The target was a bacterial 16S rRNA (uracil(1498)-N(3))-methyltransferase.

Target sequence: MLSARTTFHTGCAQRRRRSRGERNWPEIPVVRHAPDSPTGPTSVNLILFEAPLPETLLRGGDPRARHVRDVLRRRPGDTFDCGAIDGPRGKATVVADTAEGLRLRFAWESAPPPPLDPIVLLVGLPRPQTARKILREATALGLSRFRFFASGRGEPGYAASSLWRGDAVRRLLIEGAEQAFCTRLPEVALHASLSEALEAEATANATRVALDNYEAPRGLGALPAEPHTPVIVAVGSERGWTADERDSLRRARFELRHLGPRVLRTETACVAALAIIRERLGRYR

Starting minibinder: SSSDDEEEERRLEELLRELRRYLRAAIRYFLSELRAFLEAAPSGMSPEDRRRALRRLARILRLIRQTERDIAEIRAELRAVRRRRRRRRR

Predicted complex (target, then binder):
Amino acid sequence: MLSARTTFHTGCAQRRRRSRGERNWPEIPVVRHAPDSPTGPTSVNLILFEAPLPETLLRGGDPRARHVRDVLRRRPGDTFDCGAIDGPRGKATVVADTAEGLRLRFAWESAPPPPLDPIVLLVGLPRPQTARKILREATALGLSRFRFFASGRGEPGYAASSLWRGDAVRRLLIEGAEQAFCTRLPEVALHASLSEALEAEATANATRVALDNYEAPRGLGALPAEPHTPVIVAVGSERGWTADERDSLRRARFELRHLGPRVLRTETACVAALAIIRERLGRYR
Amino acid sequence: SSSDDEEEERRLEELLRELRRYLRAAIRYFLSELRAFLEAAPSGMSPEDRRRALRRLARILRLIRQTERDIAEIRAELRAVRRRRRRRRR
Repeated sequence: MLSARTTFHTGCAQRRRRSRGERNWPEIPVVRHAPDSPTGPTSVNLILFEAPLPETLLRGGDPRARHVRDVLRRRPGDTFDCGAIDGPRGKATVVADTAEGLRLRFAWESAPPPPLDPIVLLVGLPRPQTARKILREATALGLSRFRFFASGRGEPGYAASSLWRGDAVRRLLIEGAEQAFCTRLPEVALHASLSEALEAEATANATRVALDNYEAPRGLGALPAEPHTPVIVAVGSERGWTADERDSLRRARFELRHLGPRVLRTETACVAALAIIRERLGRYR
Repeated sequence: SSSDDEEEERRLEELLRELRRYLRAAIRYFLSELRAFLEAAPSGMSPEDRRRALRRLARILRLIRQTERDIAEIRAELRAVRRRRRRRRR
């Protein structure tokens, strides 16, 4: 086994390459990406579980078990960061790793996580790939709710995507929360129209703002927001708003505001707007 | 080897006892969350909050069902080991 632990610089999880070819044991490598150490203990990923139970078994097909073994490289006796969805964070201990699965014991923190920010994001339904980015990134920023809607300039087929069926949305929310080291998941709704999404928020006591590059007289940066007042922010589809949609937003008491003269992709506009609104709510102080 | 089967049987029996403990903890948690929901609902829970609470209860119930499936699988494995050991004792 001379080659087993030869200290070559490629790491079995290393970059492009290292030694030639694969080896004759169970494969250990490689997620090859930016210069992370493949063996380092530095992956700061939280793993979420459905409930704050004292123990569990993860069967071998569970993606969380693969993550613990292959990315975090934890062995019996080792620990990793965990959380219960909408509950506490904690530490998980690997009790055993056998043919039957990965056995875990949990120690849950007593303090609940902070509440999500009182921000509702209304967004014109974009391409499924773009919607996936928005779901992950905005969740990491800690908003409370998404309302996607079929927009006047959007493609009619996007709502039929497999994204909106099964558990795909929930998995993206979990990914965003895990990346952000948080346990709370936002709510997500899909609406047939802007009018439906606006009606769902019609009685909320909130500051209402819509992003617009064409008619908005002022920028988002000076939004008059109070730390405790919810904000509803509307972002158009990838192609922006129709004139009728802008009129509907005004009738619903949305103020039109811009993010400057540069044209932004929808997912970029969502992240930028959330960051500015979080600053206005005092979250960065 | 028969000593491998004996050790496997003991390991599976221990795991089955542990899974039954996990199931009881999950059921207790579900009942605790259900009680909290029933106590909060008369106080004017919004329709959205009610739906969220019901979805959470449903997710805990799915966790219970998964644990039940794991128990069934381990029981089947244990039966297979026990059949192998009976055949070898002749």

All structures and binding effects described here were computed, not measured.

## Round 1

Mutating the binder from L to F at position 12 and L to Y at position 63 was predicted to be harmless, and the starting design remained the current lead. F12 rested against target E100, as leucine had. Y63 replaced glancing contacts with packing against target E50 and L53 and a hydrogen bond to T56. Lost salt bridges from binder E48 to target R147 and binder R52 to target E187 may have offset these gains.

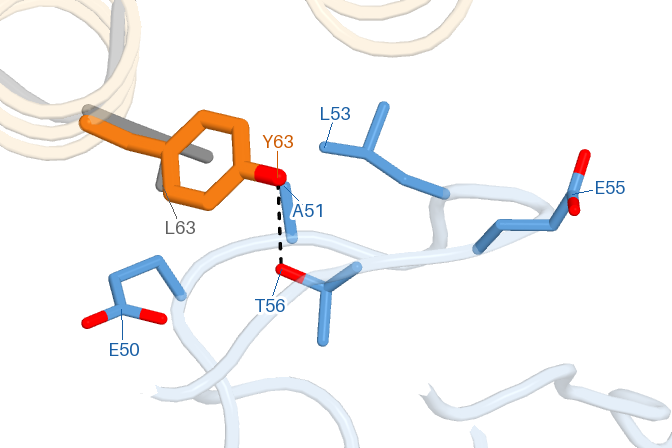
L to Y at position 63 near target E50, L53 and T56, with the old side chain gray, the new one orange and target residues blue. These views use one predicted model apiece and draw its polar contacts as dashes; the text follows the consensus of the predictions, so the two can differ.

## Round 2

With Y to H at position 29 and R to L at position 52, the design scored far below the current lead. Y29 had covered target loop residues A51, P52 and L53, while R52 had paired with target E187. The variant could not be placed reliably, so the cause remained unclear.

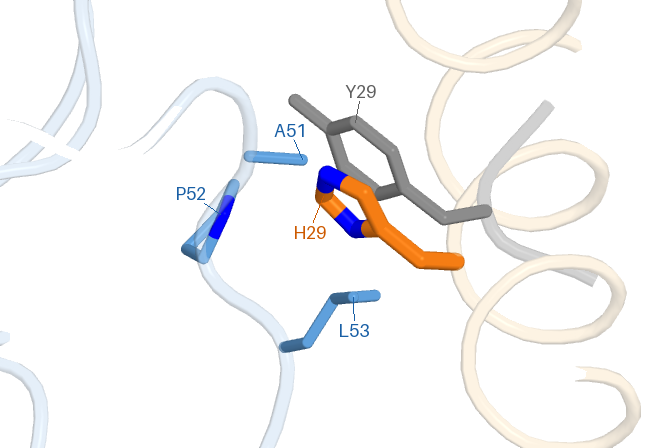
Y to H at position 29, beside target A51, P52 and L53.

## Round 3

Together, L to E at position 12, R to Q at position 59 and I to R at position 74 were predicted to be harmful. Binder positions 12 and 74 lost their packing against target E100, and R74 brought positive charge near target R59, a plausible penalty. Binder Q59 traded a salt bridge with target E50 for hydrogen bonds to its backbone and to R170.

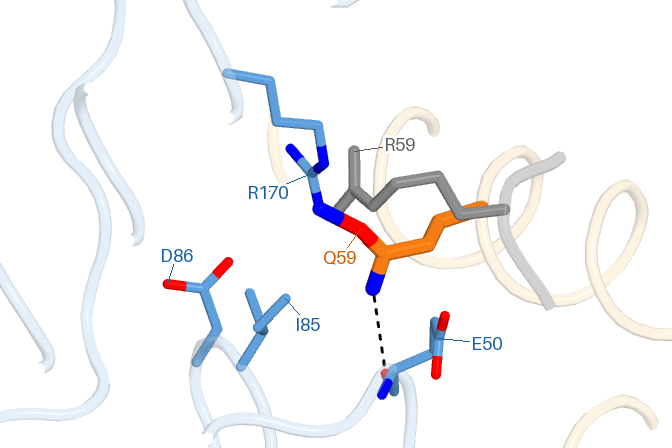
R to Q at position 59, with target E50, I85, D86 and R170.

## Round 4

A variant carrying L to K at position 12, L to R at position 19 and Y to F at position 29 scored far below the current lead. The original residues had contacted target E100, L57 and the A51–L53 stretch, respectively. No dependable binding arrangement emerged to explain the result, although arginine might be a poor partner for nonpolar L57.

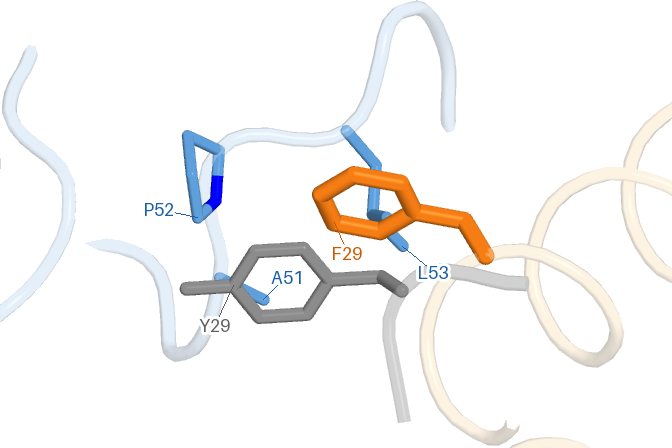
Y to F at position 29, superimposed on the earlier design's pose, beside target A51, P52 and L53.

## Round 5

The mutations S to A at position 2, E to R at position 18 and Y to T at position 22 were predicted to be helpful, and all entered the current lead. Position 2 had no stable target contact before or after. R18 lay against target E55, but the former salt bridge to target R103 became a pairing of like charges. Where Y22 had spanned target E55 through L57, T22 hydrogen-bonded to the E55 backbone. Binder L15 and A26 gained packing against target L57 and L53, respectively, suggesting that the smaller side chain let the first helix settle closer, though no mutation was tested alone.

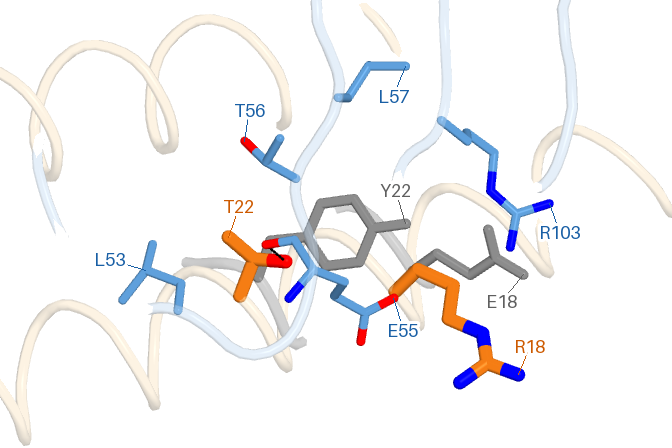
Y to T at position 22 and E to R at position 18, with target E55, T56, L57 and R103.

## Round 6

Combining R to K at position 21, E to Q at position 48 and R to M at position 56 was predicted to be very harmful. K21 gained a salt bridge to target E55, but Q48 gave up those to target R145 and R147, and M56 lost the one to target D86. The binder shifted, perhaps because these charge pairs had anchored its second helix.

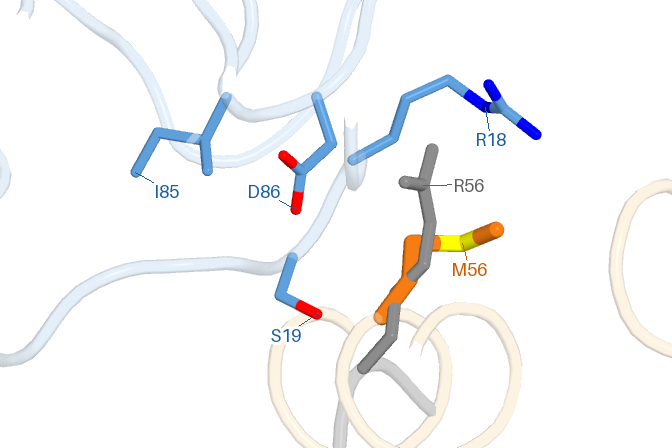
R to M at position 56, near target I85 and D86.

## Round 7

Changing L to K at position 19 and D to E at position 70 gave a design scoring far below the current lead. K19 only grazed target L57, against which leucine had packed, and E70 lost aspartate's contact with target R59. Nonpolar character may have mattered at the first position, and length at the second.

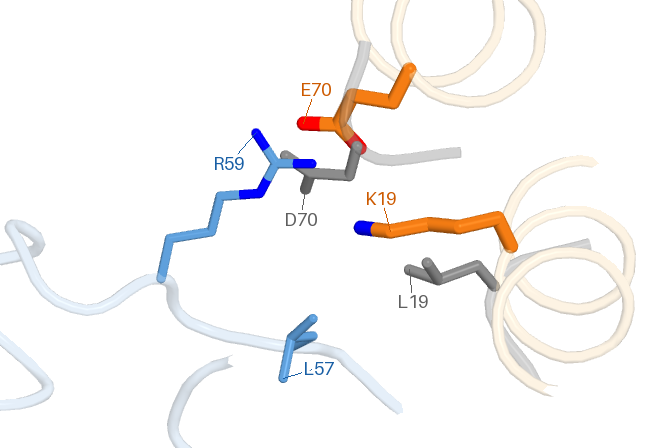
L to K at position 19 and D to E at position 70, with target L57 and R59.

## Round 8

P to G at position 42, D to S at position 70 and I to V at position 74 were jointly predicted to be very harmful. The shorter S70 and V74 no longer held target R59 and E100, respectively. Position 42 remained outside the interface, although glycine could have loosened the loop between the binder's helices.

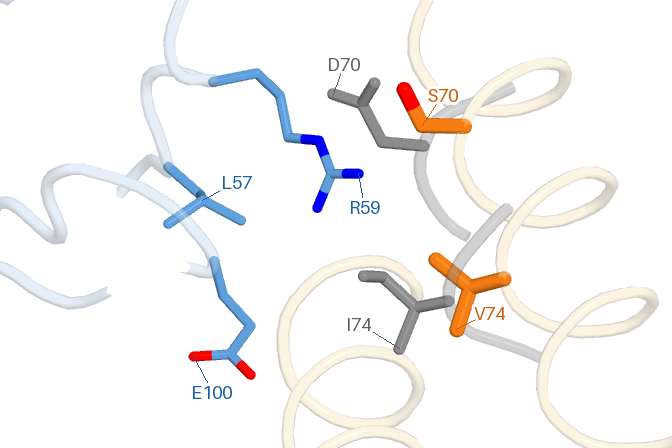
D to S at position 70 and I to V at position 74, with target L57, R59 and E100.

## Round 9

After mutation of R to N at position 52, R to H at position 55 and R to Q at position 59, the design scored below the current lead. Binder Q59 packed against target E50 and I85 and hydrogen-bonded to R170, removing a like-charge contact. This apparently did not compensate for the salt bridges to target E187 lost at positions 52 and 55.

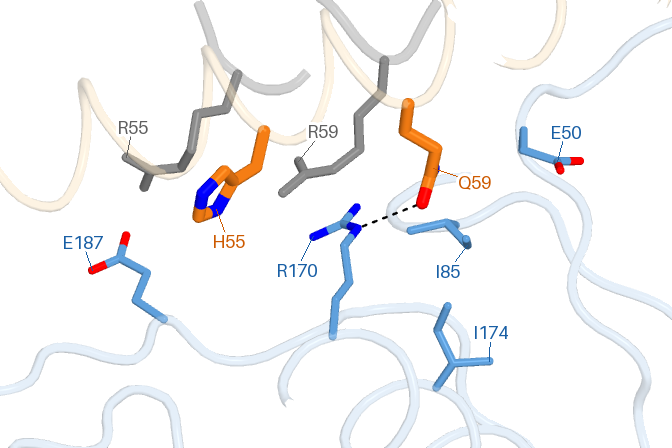
R to Q at position 59 and R to H at position 55, with target E50, I85, R170 and E187.

## Round 10

The set of R to K at position 11, L to I at position 15 and R to E at position 56 was predicted to be very harmful. K11 lost the salt bridge to target E100, while I15 kept E100 but let go of target L57 and R103. E56 faced target D86 with a like charge, probably turning attraction into repulsion, and the binder moved.

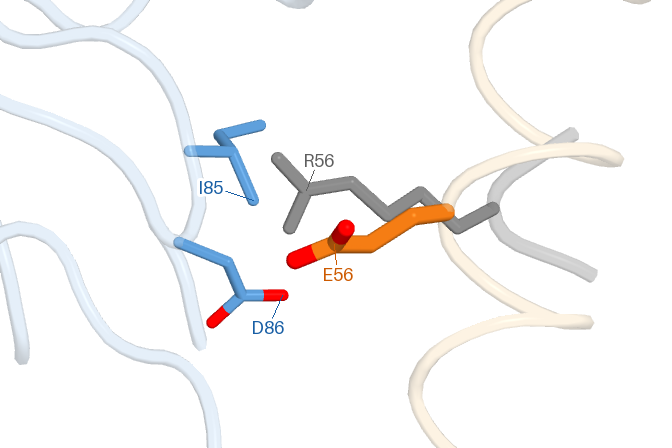
R to E at position 56, beside target I85 and D86.

## Round 11

The variant with R to F at position 59 and R to N at position 62 scored far below the current lead. Binder F59 retained packing against target R170 and added I85, while position 62 stayed out of steady contact. These local contacts did not explain the drop, but elsewhere binder T22 lost its backbone hydrogen bond and E48 its bridge to target R147.

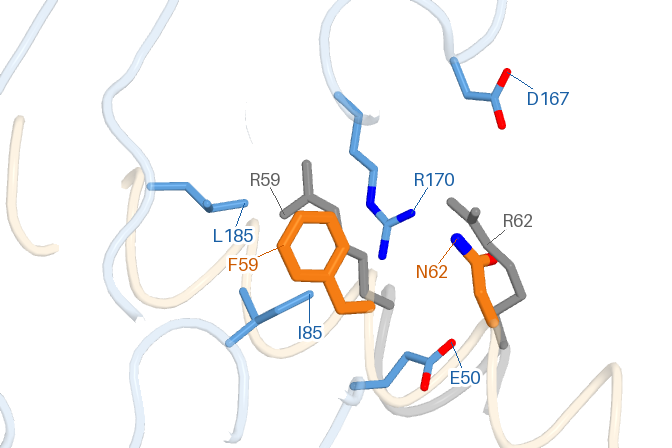
R to F at position 59 and R to N at position 62, with target I85, D167 and R170.

## Round 12

Introducing R to T at position 52, R to E at position 55 and R to N at position 62 was predicted to be harmless, and the current lead was retained. Positions 52 and 55 lost their salt bridges to target E187, and position 62 again made no lasting contact. A hydrogen bond from T52 to E187 may have compensated, along with new bridges from binder D49 and R59 to target R145 and D167, respectively.

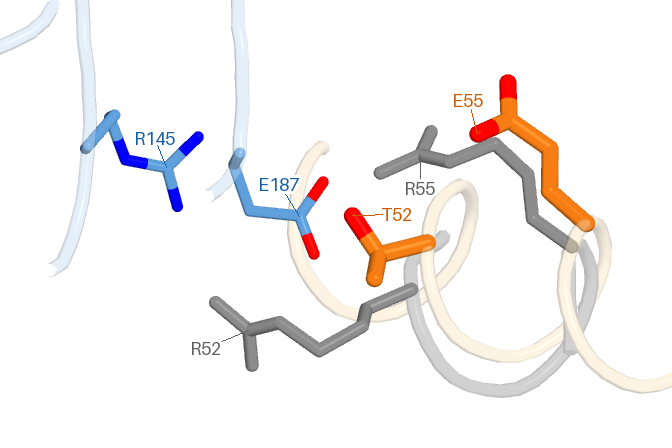
R to T at position 52 and R to E at position 55, near target R145 and E187.

## Round 13

Mutating L to I at position 19, E to D at position 48 and L to F at position 63 was predicted to be very harmful. In a displaced binder, F63 met target E50 and L53 more fully than leucine had, but I19 left target L57 and the shorter D48 kept target R145 without R147. Even conservative replacements may have lacked the necessary shape or reach.

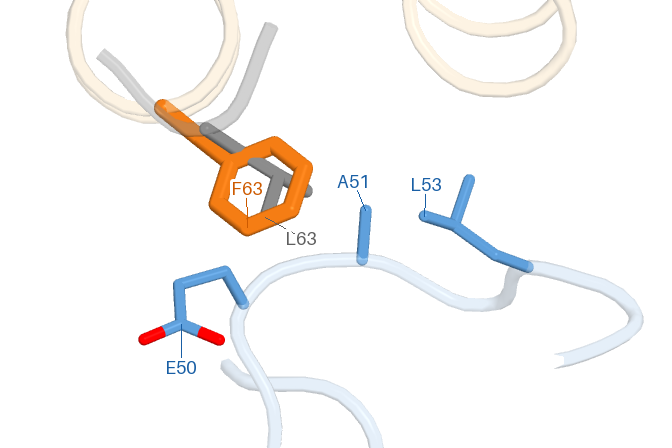
L to F at position 63, beside target E50, A51 and L53.

## Round 14

With L to T at position 15 and R to L at position 18, the design scored above the current lead and replaced it. T15 kept target E100 but relinquished L57 and R103. L18 packed against both, as well as target E55, without arginine's like charge near R103. Leucine plausibly suited this strand surface better, although the mutations were not separated.

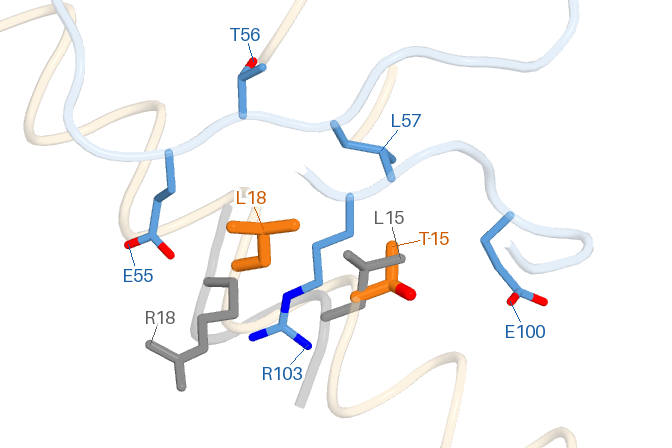
R to L at position 18 and L to T at position 15, with target E55, L57, E100 and R103.

## Final design and target preferences

The best design came from round 14 and scored far above the start, carrying A2, T15, L18 and T22.

Final sequence: SASDDEEEERRLEETLRLLRRTLRAAIRYFLSELRAFLEAAPSGMSPEDRRRALRRLARILRLIRQTERDIAEIRAELRAVRRRRRRRRR

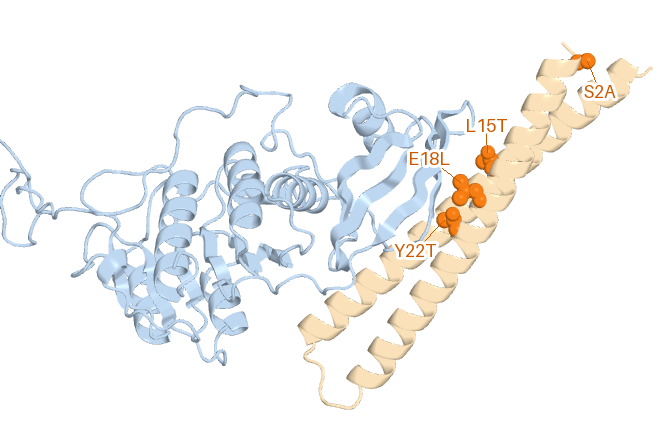
The final complex, with the target pale blue, the binder pale orange and side chains that differ from the start as orange spheres.

On the binder's first helix, the predictions favored leucines at positions 18 and 19 against target L57, and a small hydrogen-bonding residue at 22 facing the target E55 backbone. Binder A25, A26 and Y29 covered the target's A51–P54 loop, while binder R11, L12 and T15 surrounded target E100.

On the second helix, they favored keeping complementary charges: binder E48 for target R145 and R147, binder R56 for target D86, and binder D70, E73 and E77 for target R59. Binder R59 and I74 were also retained, whereas positions 52 and 55 tolerated change in a variant that preserved a polar bond to target E187.

The predictions argued against replacing binder L19, Y29 or D70, shortening or neutralizing E48, removing the positive charge at 56, or adding charge at 12 or 74. Because mutations were always combined, each of these preferences remained an inference.